The target is the response regulatory domain of RpfG, a cyclic di-GMP phosphodiesterase from Xanthomonas campestris pv. campestris: NIVIVDDQMSARTMLRHVIEDIAPELKVYDFGDPLDALSWCEAGRVDLLLLDYRMPGMDGLEFARRLRRLPSHRDIPIILITIVGDEPIRQAALEAGVIDFLVKPIRPRELRARCSNLL

The starting binder is a 125-residue nanobody: EVQLVESGGGLVQPGGSLRLSCAASGFTIDDYNLAWFRQAPGKEREGVSGIRVATGKTYYADSVKGRFTISSDNAKNTVYLQMNSLRPEDTAVYYCARYVRARYRGRPQIEVPYWGKGTLVTVSS

The two are predicted to dock like this:
Amino acid sequence: NIVIVDDQMSARTMLRHVIEDIAPELKVYDFGDPLDALSWCEAGRVDLLLLDYRMPGMDGLEFARRLRRLPSHRDIPIILITIVGDEPIRQAALEAGVIDFLVKPIRPRELRARCSNLL
Amino acid sequence: EVQLVESGGGLVQPGGSLRLSCAASGFTIDDYNLAWFRQAPGKEREGVSGIRVATGKTYYADSVKGRFTISSDNAKNTVYLQMNSLRPEDTAVYYCARYVRARYRGRPQIEVPYWGKGTLVTVSS
């Protein structure tokens, strides 16, 4: 299962299409509300998480920290999606267990390469 | 371990009232979505009412609007369903559920990872 969390529908749709093209056999779930996404991830199996950093209510760093509190979820690969200027949060994100970063605007080729290496 | 335990079911006459309780354990309800579903004999399980506890936003099936009220008591980690003006067609096993609003392959979908055991409500004269 692959999980996409981003409050913007257009971003989620683009990410979903790239992932479905790479791995059509995998189930892709997307969420606009990080609380719904956290609840789902707690109950299910996640092979890859694409997680937007800048979200209202709960940013991607807090999301990752909450997810990592669960022992069964410590090994889930997390790619954090950021914008130019978010570089200062990278150390905290690595400490929270994020394994890679993508900077908006997302290039589909770059997304494919990073996701293929993790899948 | 996530558990949802329903109580408050029973036999009641048409026009009567019951309050169902769903006691949650293994998580705090504050950041989760909870709902009541019901299943009458020979029928599919259907959604009755839901609450997004973080915002207080509620949902009701058309068949129960104006008669049923969902609420939460976060201090007791419990969700309630107040059922008034009960009818024979409300007879069913009522289930508490923790659900999520997801999209799967671009389509909106309700996922229910956890169900309670159910409590029977019989409305009969």

The site spans target strand residues V28 to F31, loop residues K27 and D33, and a helical face from L35 to A43, with R16, E20 and R66 nearby. It mixes acidic side chains with aromatic ones.

All structures and binding outcomes here come from a prediction model, with nothing measured. Numbering runs sequentially along each chain, without an antibody scheme. Each design mutates the best binder so far, called the parent, and is compared with it.

## Design 1

Q: What does D31I/R103G do to the starting binder?

A: It is predicted to strengthen binding, and this design becomes the parent. In CDR1, I31 still rests on target L35 but gives up the salt bridge to target R66. In CDR3, G103 keeps the backbone hydrogen bond to target D30 while shedding arginine's packing and salt bridge. Binder R98 gains a hydrogen bond to the target's S39 backbone. Removing a positive charge near target R12 may help, though neither mutation is tested alone.

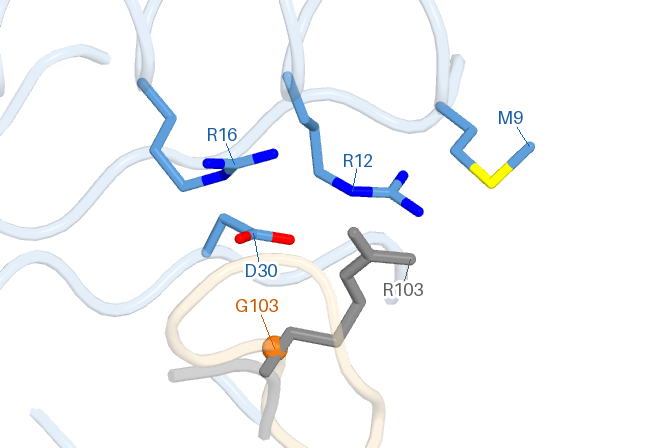
R103G near target M9, R12, R16 and D30, with the old side chain gray, the new orange and target residues blue. The close-ups each come from a single predicted structure, whose polar contacts are dashed; the text goes by what most predictions agree on, which may be fewer bonds.

## Design 2

Q: How does Y99N/Y104D/Y114H fare?

A: It is far less likely to bind, by the model, and is dropped. In the parent, Y104 lies against target K27 and Y29, Y114 meets target A43, and Y99 grazes target D36. The variant cannot be placed reliably, so its contacts offer no explanation.

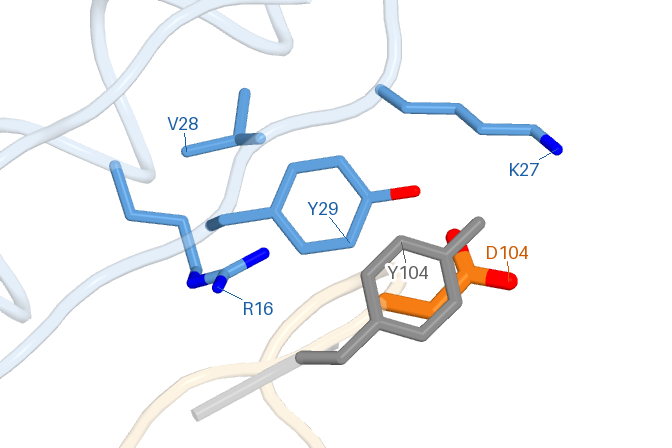
Y104D with target R16, K27, V28 and Y29.

## Design 3

Q: What comes of the paired lysines in G103K/Y104K?

A: Predicted affinity is much lower, and the parent stays. The backbone bond to target D30 and the packing on target K27 and Y29 survive. However, binder K103 sits near target R12 and binder K104 near target K27, so charge repulsion is a plausible cause.

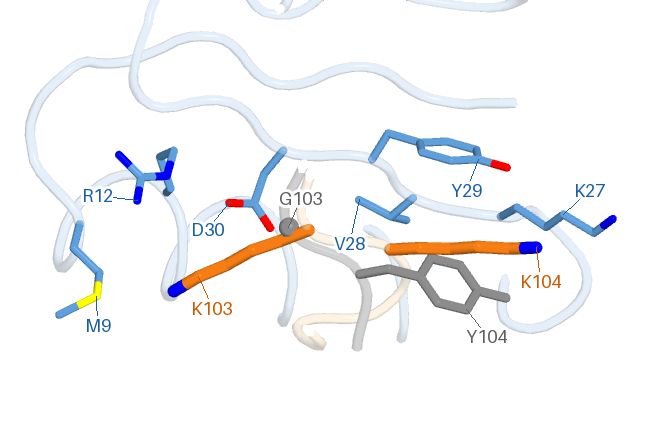
G103K/Y104K with target M9, R12, K27, V28, Y29 and D30.

## Design 4

Q: What about Y99K/Y104F/G106E?

A: This design is predicted to bind far worse and is set aside. It removes the hydroxyl from binder Y104 and adds charges at positions that brush target D36 and R16 in the parent. With no dependable model of the complex, the cause stays open.

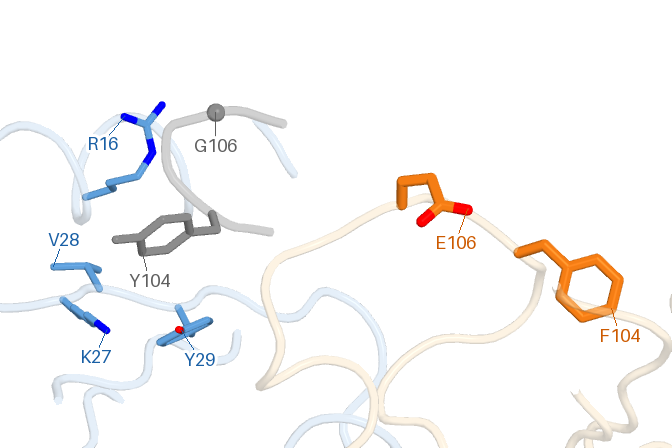
Y104F/G106E, overlaid on the parent's pose, with target R16, K27, V28 and Y29.

## Design 5

Q: What is the effect of V100W?

A: It is predicted to weaken binding greatly, so valine stays. Binder V100 nestles among target F31, D36, S39 and W40. Tryptophan reaches target A43 but leaves F31 and D36, while binder E111 and P113 lose their packing. The large ring probably crowds a space suited to a compact side chain.

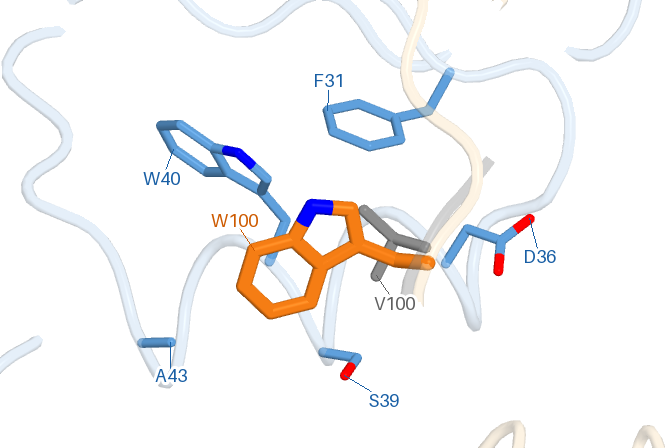
V100W with target F31, D36, S39, W40 and A43.

## Design 6

Q: How does G103D compare with the parent?

A: The model finds it much less likely to bind, and glycine is retained. The parent's G103 bonds to target D30 through the backbone. Aspartate might be repelled by that acidic neighbor, but the variant's placement is too uncertain to tell.

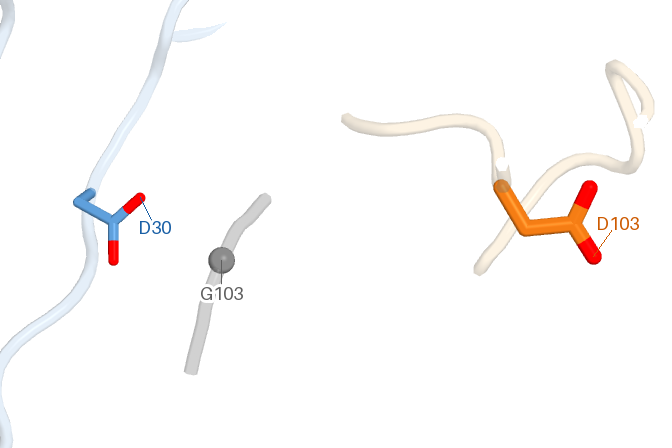
G103D, overlaid on the parent's pose, with target D30.

## Design 7

Q: What happens with R98I?

A: The design is predicted to bind far more weakly and is discarded. Binder R98 forms a salt bridge with target E42 and hydrogen bonds with the side chain and backbone of target S39. Isoleucine only skims S39, which suggests that arginine's reach and polar tip anchor this edge.

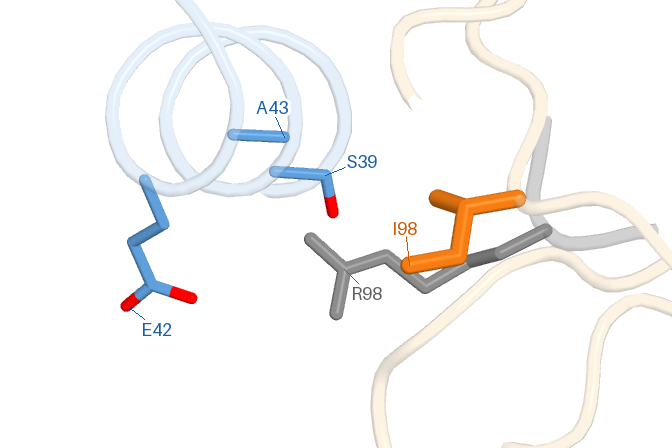
R98I with target S39, E42 and A43.

## Design 8

Q: Where does R101K/Y114T lead?

A: Predicted affinity is far lower, leaving the parent in place. Binder R101 forms salt bridges with target D33 and D36, which lysine fails to keep despite its matching charge. Binder T114 hardly reaches target A43, where tyrosine packs. Either loss could contribute.

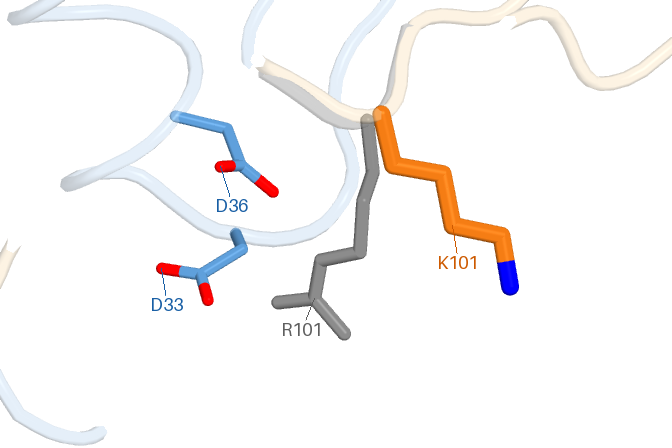
R101K with target D33 and D36.

## Design 9

Q: How does A102V/E111Q/P113L fare?

A: It is predicted to bind more tightly and becomes the parent. Binder V102 adds target Y29 to alanine's contact with F31. Binder Q111 trades packing on target Y29 and W40 for a hydrogen bond to W40. Binder L113 covers target S39, W40 and A43, where proline meets only A43. Fuller coverage of this partly aromatic surface may explain the gain, although binder V100 loses touch with target F31.

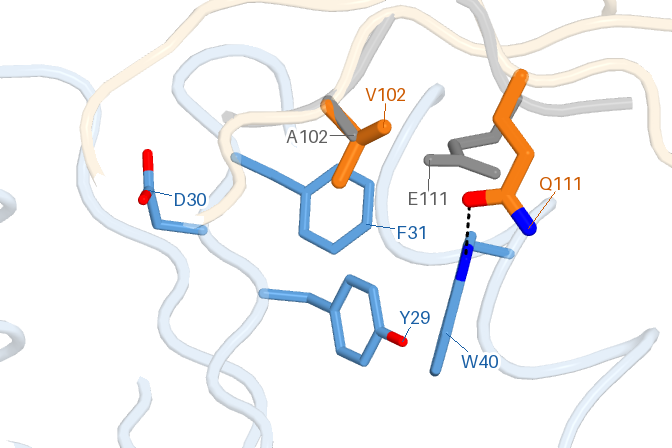
A102V/E111Q with target Y29, D30, F31 and W40.

## Design 10

Q: What does N33H/V100H/V102N do?

A: It is predicted to weaken binding sharply and is not kept. Binder H33 preserves the hydrogen bond to target D36, but H100 swaps target S39 for F31, and N102 loses target Y29. Binder Q111 and L113 lose their hold on target W40, and binder R101 its bridge to target D33. Polar replacements for the valines may unsettle the packing.

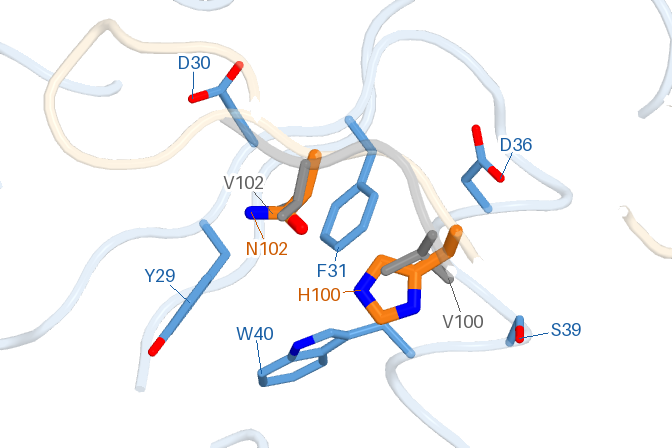
V100H/V102N with target Y29, D30, F31, D36, S39 and W40.

## Design 11

Q: What follows from A54Y in CDR2?

A: Predicted affinity is about the same, so the parent stays. Tyrosine settles against target L35, which alanine scarcely reaches, but the added contact brings no evident benefit.

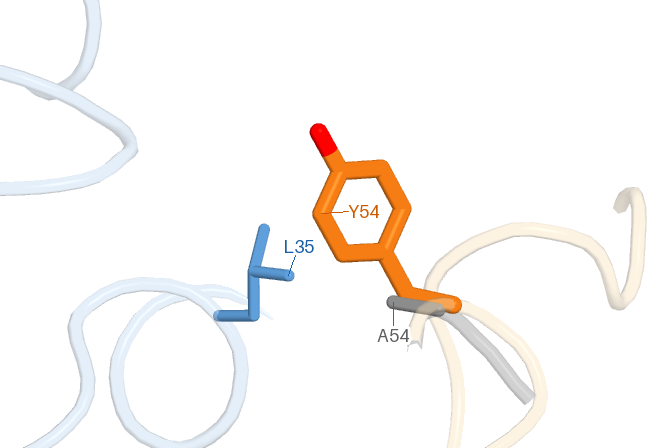
A54Y with target L35.

## Design 12

Q: What is the result of G103S/Y104P?

A: The design is predicted to bind much worse and is dropped. The backbone bond to target D30 and the packing on target K27 and Y29 both disappear, though binder I31 gains contact with target R66. Proline removes the aromatic ring and restricts the backbone, which may pull CDR3 off the target strand.

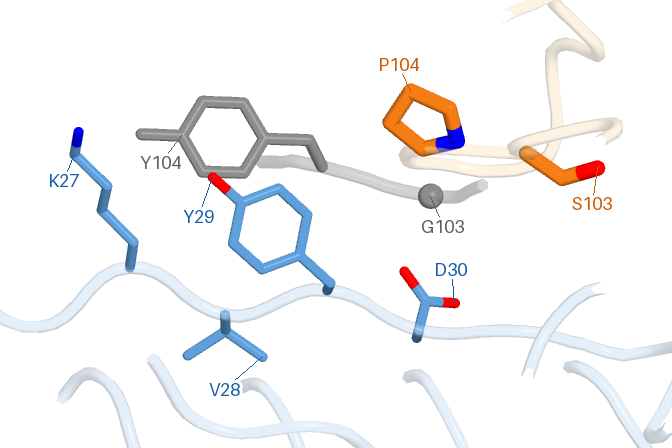
G103S/Y104P with target K27, V28, Y29 and D30.

## Design 13

Q: How does I31Y/N33H/Y114Q compare?

A: By the model, it is far less likely to bind, and the parent stands. Binder Y31 still meets target L35, and binder H33 bonds to target D33 as well as D36. But binder Q114 leaves target A43, R98 loses its bonds to target S39, and R101 its bridge to target D33. These losses may outweigh the new bond.

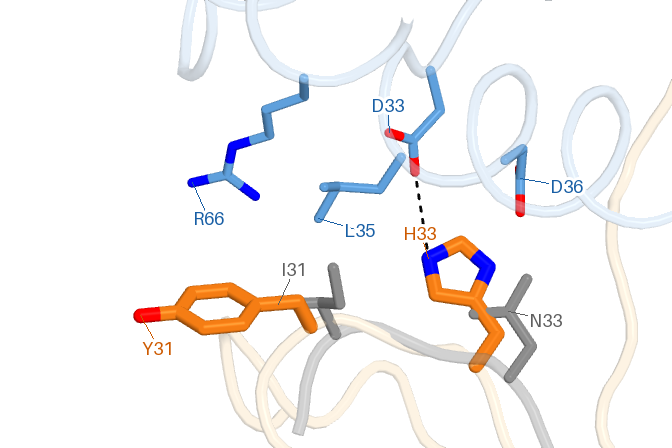
I31Y/N33H with target D33, L35, D36 and R66.

## Design 14

Q: What happens with Y32R/G106E?

A: Predicted affinity is much lower, so neither mutation is kept. Binder R32 forms a salt bridge with target E42 and a hydrogen bond with S39, while binder E106 engages target R16 and H17. Tyrosine's packing on target S39 and E42 is gone, as is binder R98's bond to the S39 backbone. The new polar contacts apparently cannot compensate.

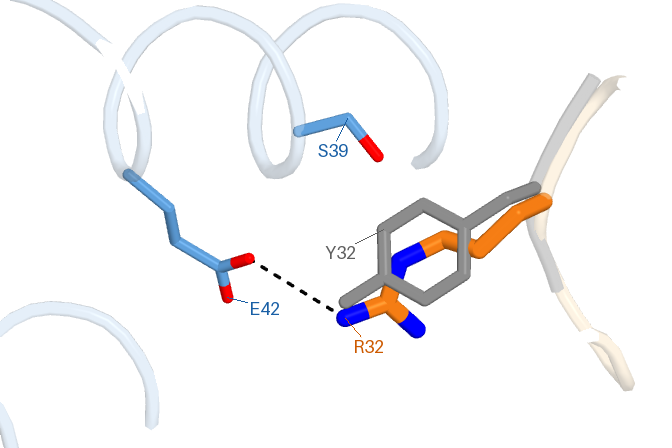
Y32R with target S39 and E42.

## Design 15

Q: And Y32K/Y104S?

A: It is predicted to bind far more weakly and is discarded. Binder K32 only brushes target S39 and E42, and binder S104 no longer lies on target K27 and Y29. Binder R98 again loses its bond to the target's S39 backbone. Lost aromatic packing is a likely cause, though each tyrosine's share is unknown.

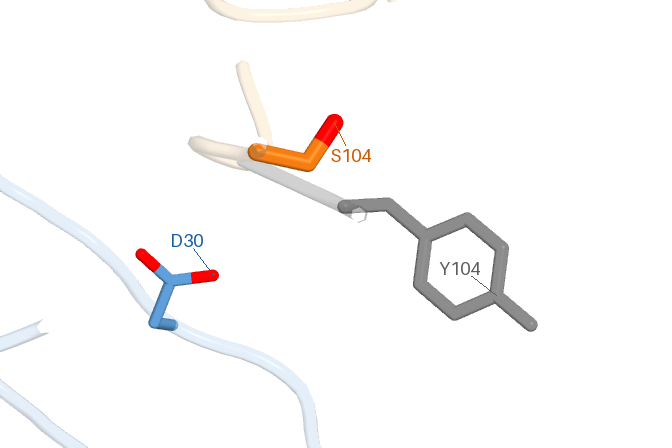
Y104S with target D30, the parent overlaid on the variant's pose.

## Design 16

Q: What comes of G103D/R105S?

A: It is predicted to bind worse, and the parent remains. Binder D103 keeps the backbone bond to target D30 and gains a salt bridge to target R12, but puts its negative charge beside D30, which may cancel the benefit. Binder position 105 makes only glancing contact before and after.

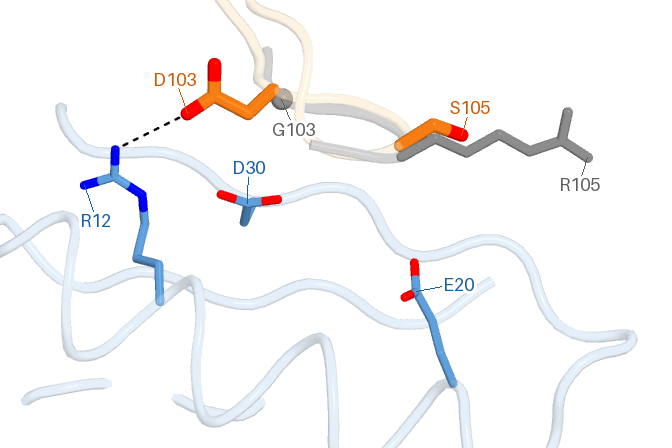
G103D/R105S with target R12, E20 and D30.

## Design 17

Q: What is the effect of Y99W?

A: Predicted affinity is higher, and this design becomes the parent. The contacts do not explain why. Binder Y99 only grazes target D36, W99 has no consistent target contact, and binder R101 loses its salt bridges to target D33 and D36 and its backbone bond to D36. An effect on the shape of CDR3 is possible.

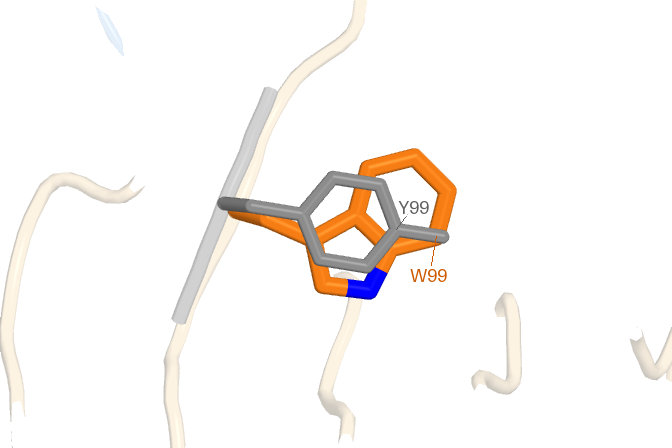
Y99W, with no target residue close enough to draw.

## Design 18

Q: What does the reversion V102A do?

A: Predicted binding is essentially unchanged, so the parent keeps valine. Alanine holds target F31 and loses target Y29. This hints that the gain in design 9 owes more to E111Q or P113L, although the parent has since changed.

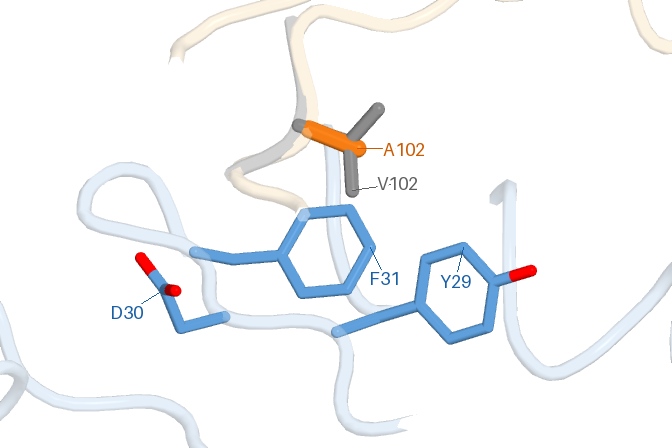
V102A with target Y29, D30 and F31.

## The final design

Design 17 is the best overall. It carries D31I/Y99W/A102V/R103G/E111Q/P113L and is predicted to bind far better than the start, with a confidently modelled interface.

Its sequence is: EVQLVESGGGLVQPGGSLRLSCAASGFTIDIYNLAWFRQAPGKEREGVSGIRVATGKTYYADSVKGRFTISSDNAKNTVYLQMNSLRPEDTAVYYCARWVRVGYRGRPQIQVLYWGKGTLVTVSS

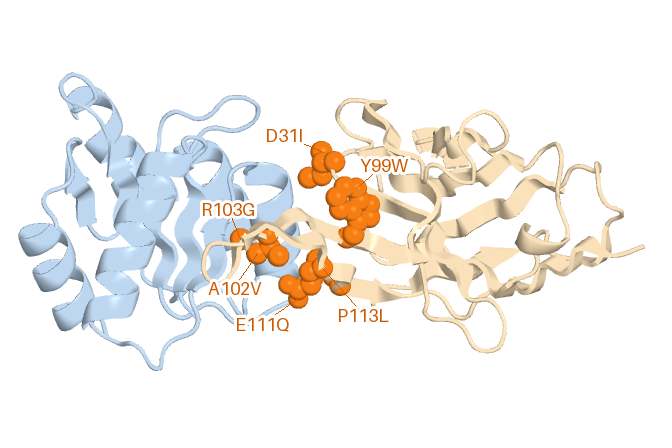
The final complex, with the target pale blue, the binder pale orange and side chains that differ from the start as orange spheres.

## What this target wants

Along the target helix, the predictions favor binder R98 and an aromatic Y32 against target S39 and E42. They favor a compact, nonpolar V100 beside target W40, with binder Q111 hydrogen bonding to that ring, L113 packing against it and Y114 covering target A43. Single mutations support R98 and V100 directly, while the others rest on combined changes.

Along the target strand, they favor binder G103 pairing its backbone with target D30, and Y104 lying on target K27 and Y29. Alanine or valine serves at binder position 102. Elsewhere, the best design sets a hydrophobic I31 on target L35, and N33 and R52 against the target's acidic D33/D36 patch. Binder W99 is favored without steady contact, and the salt bridges of binder R101 appear dispensable alongside it.

The predictions disfavor a bulky ring at binder position 100, isoleucine in place of R98, and designs that replace Y32, Y104 or Y114 or put charge at 103 or 104. An added contact or salt bridge does not by itself mean higher predicted affinity.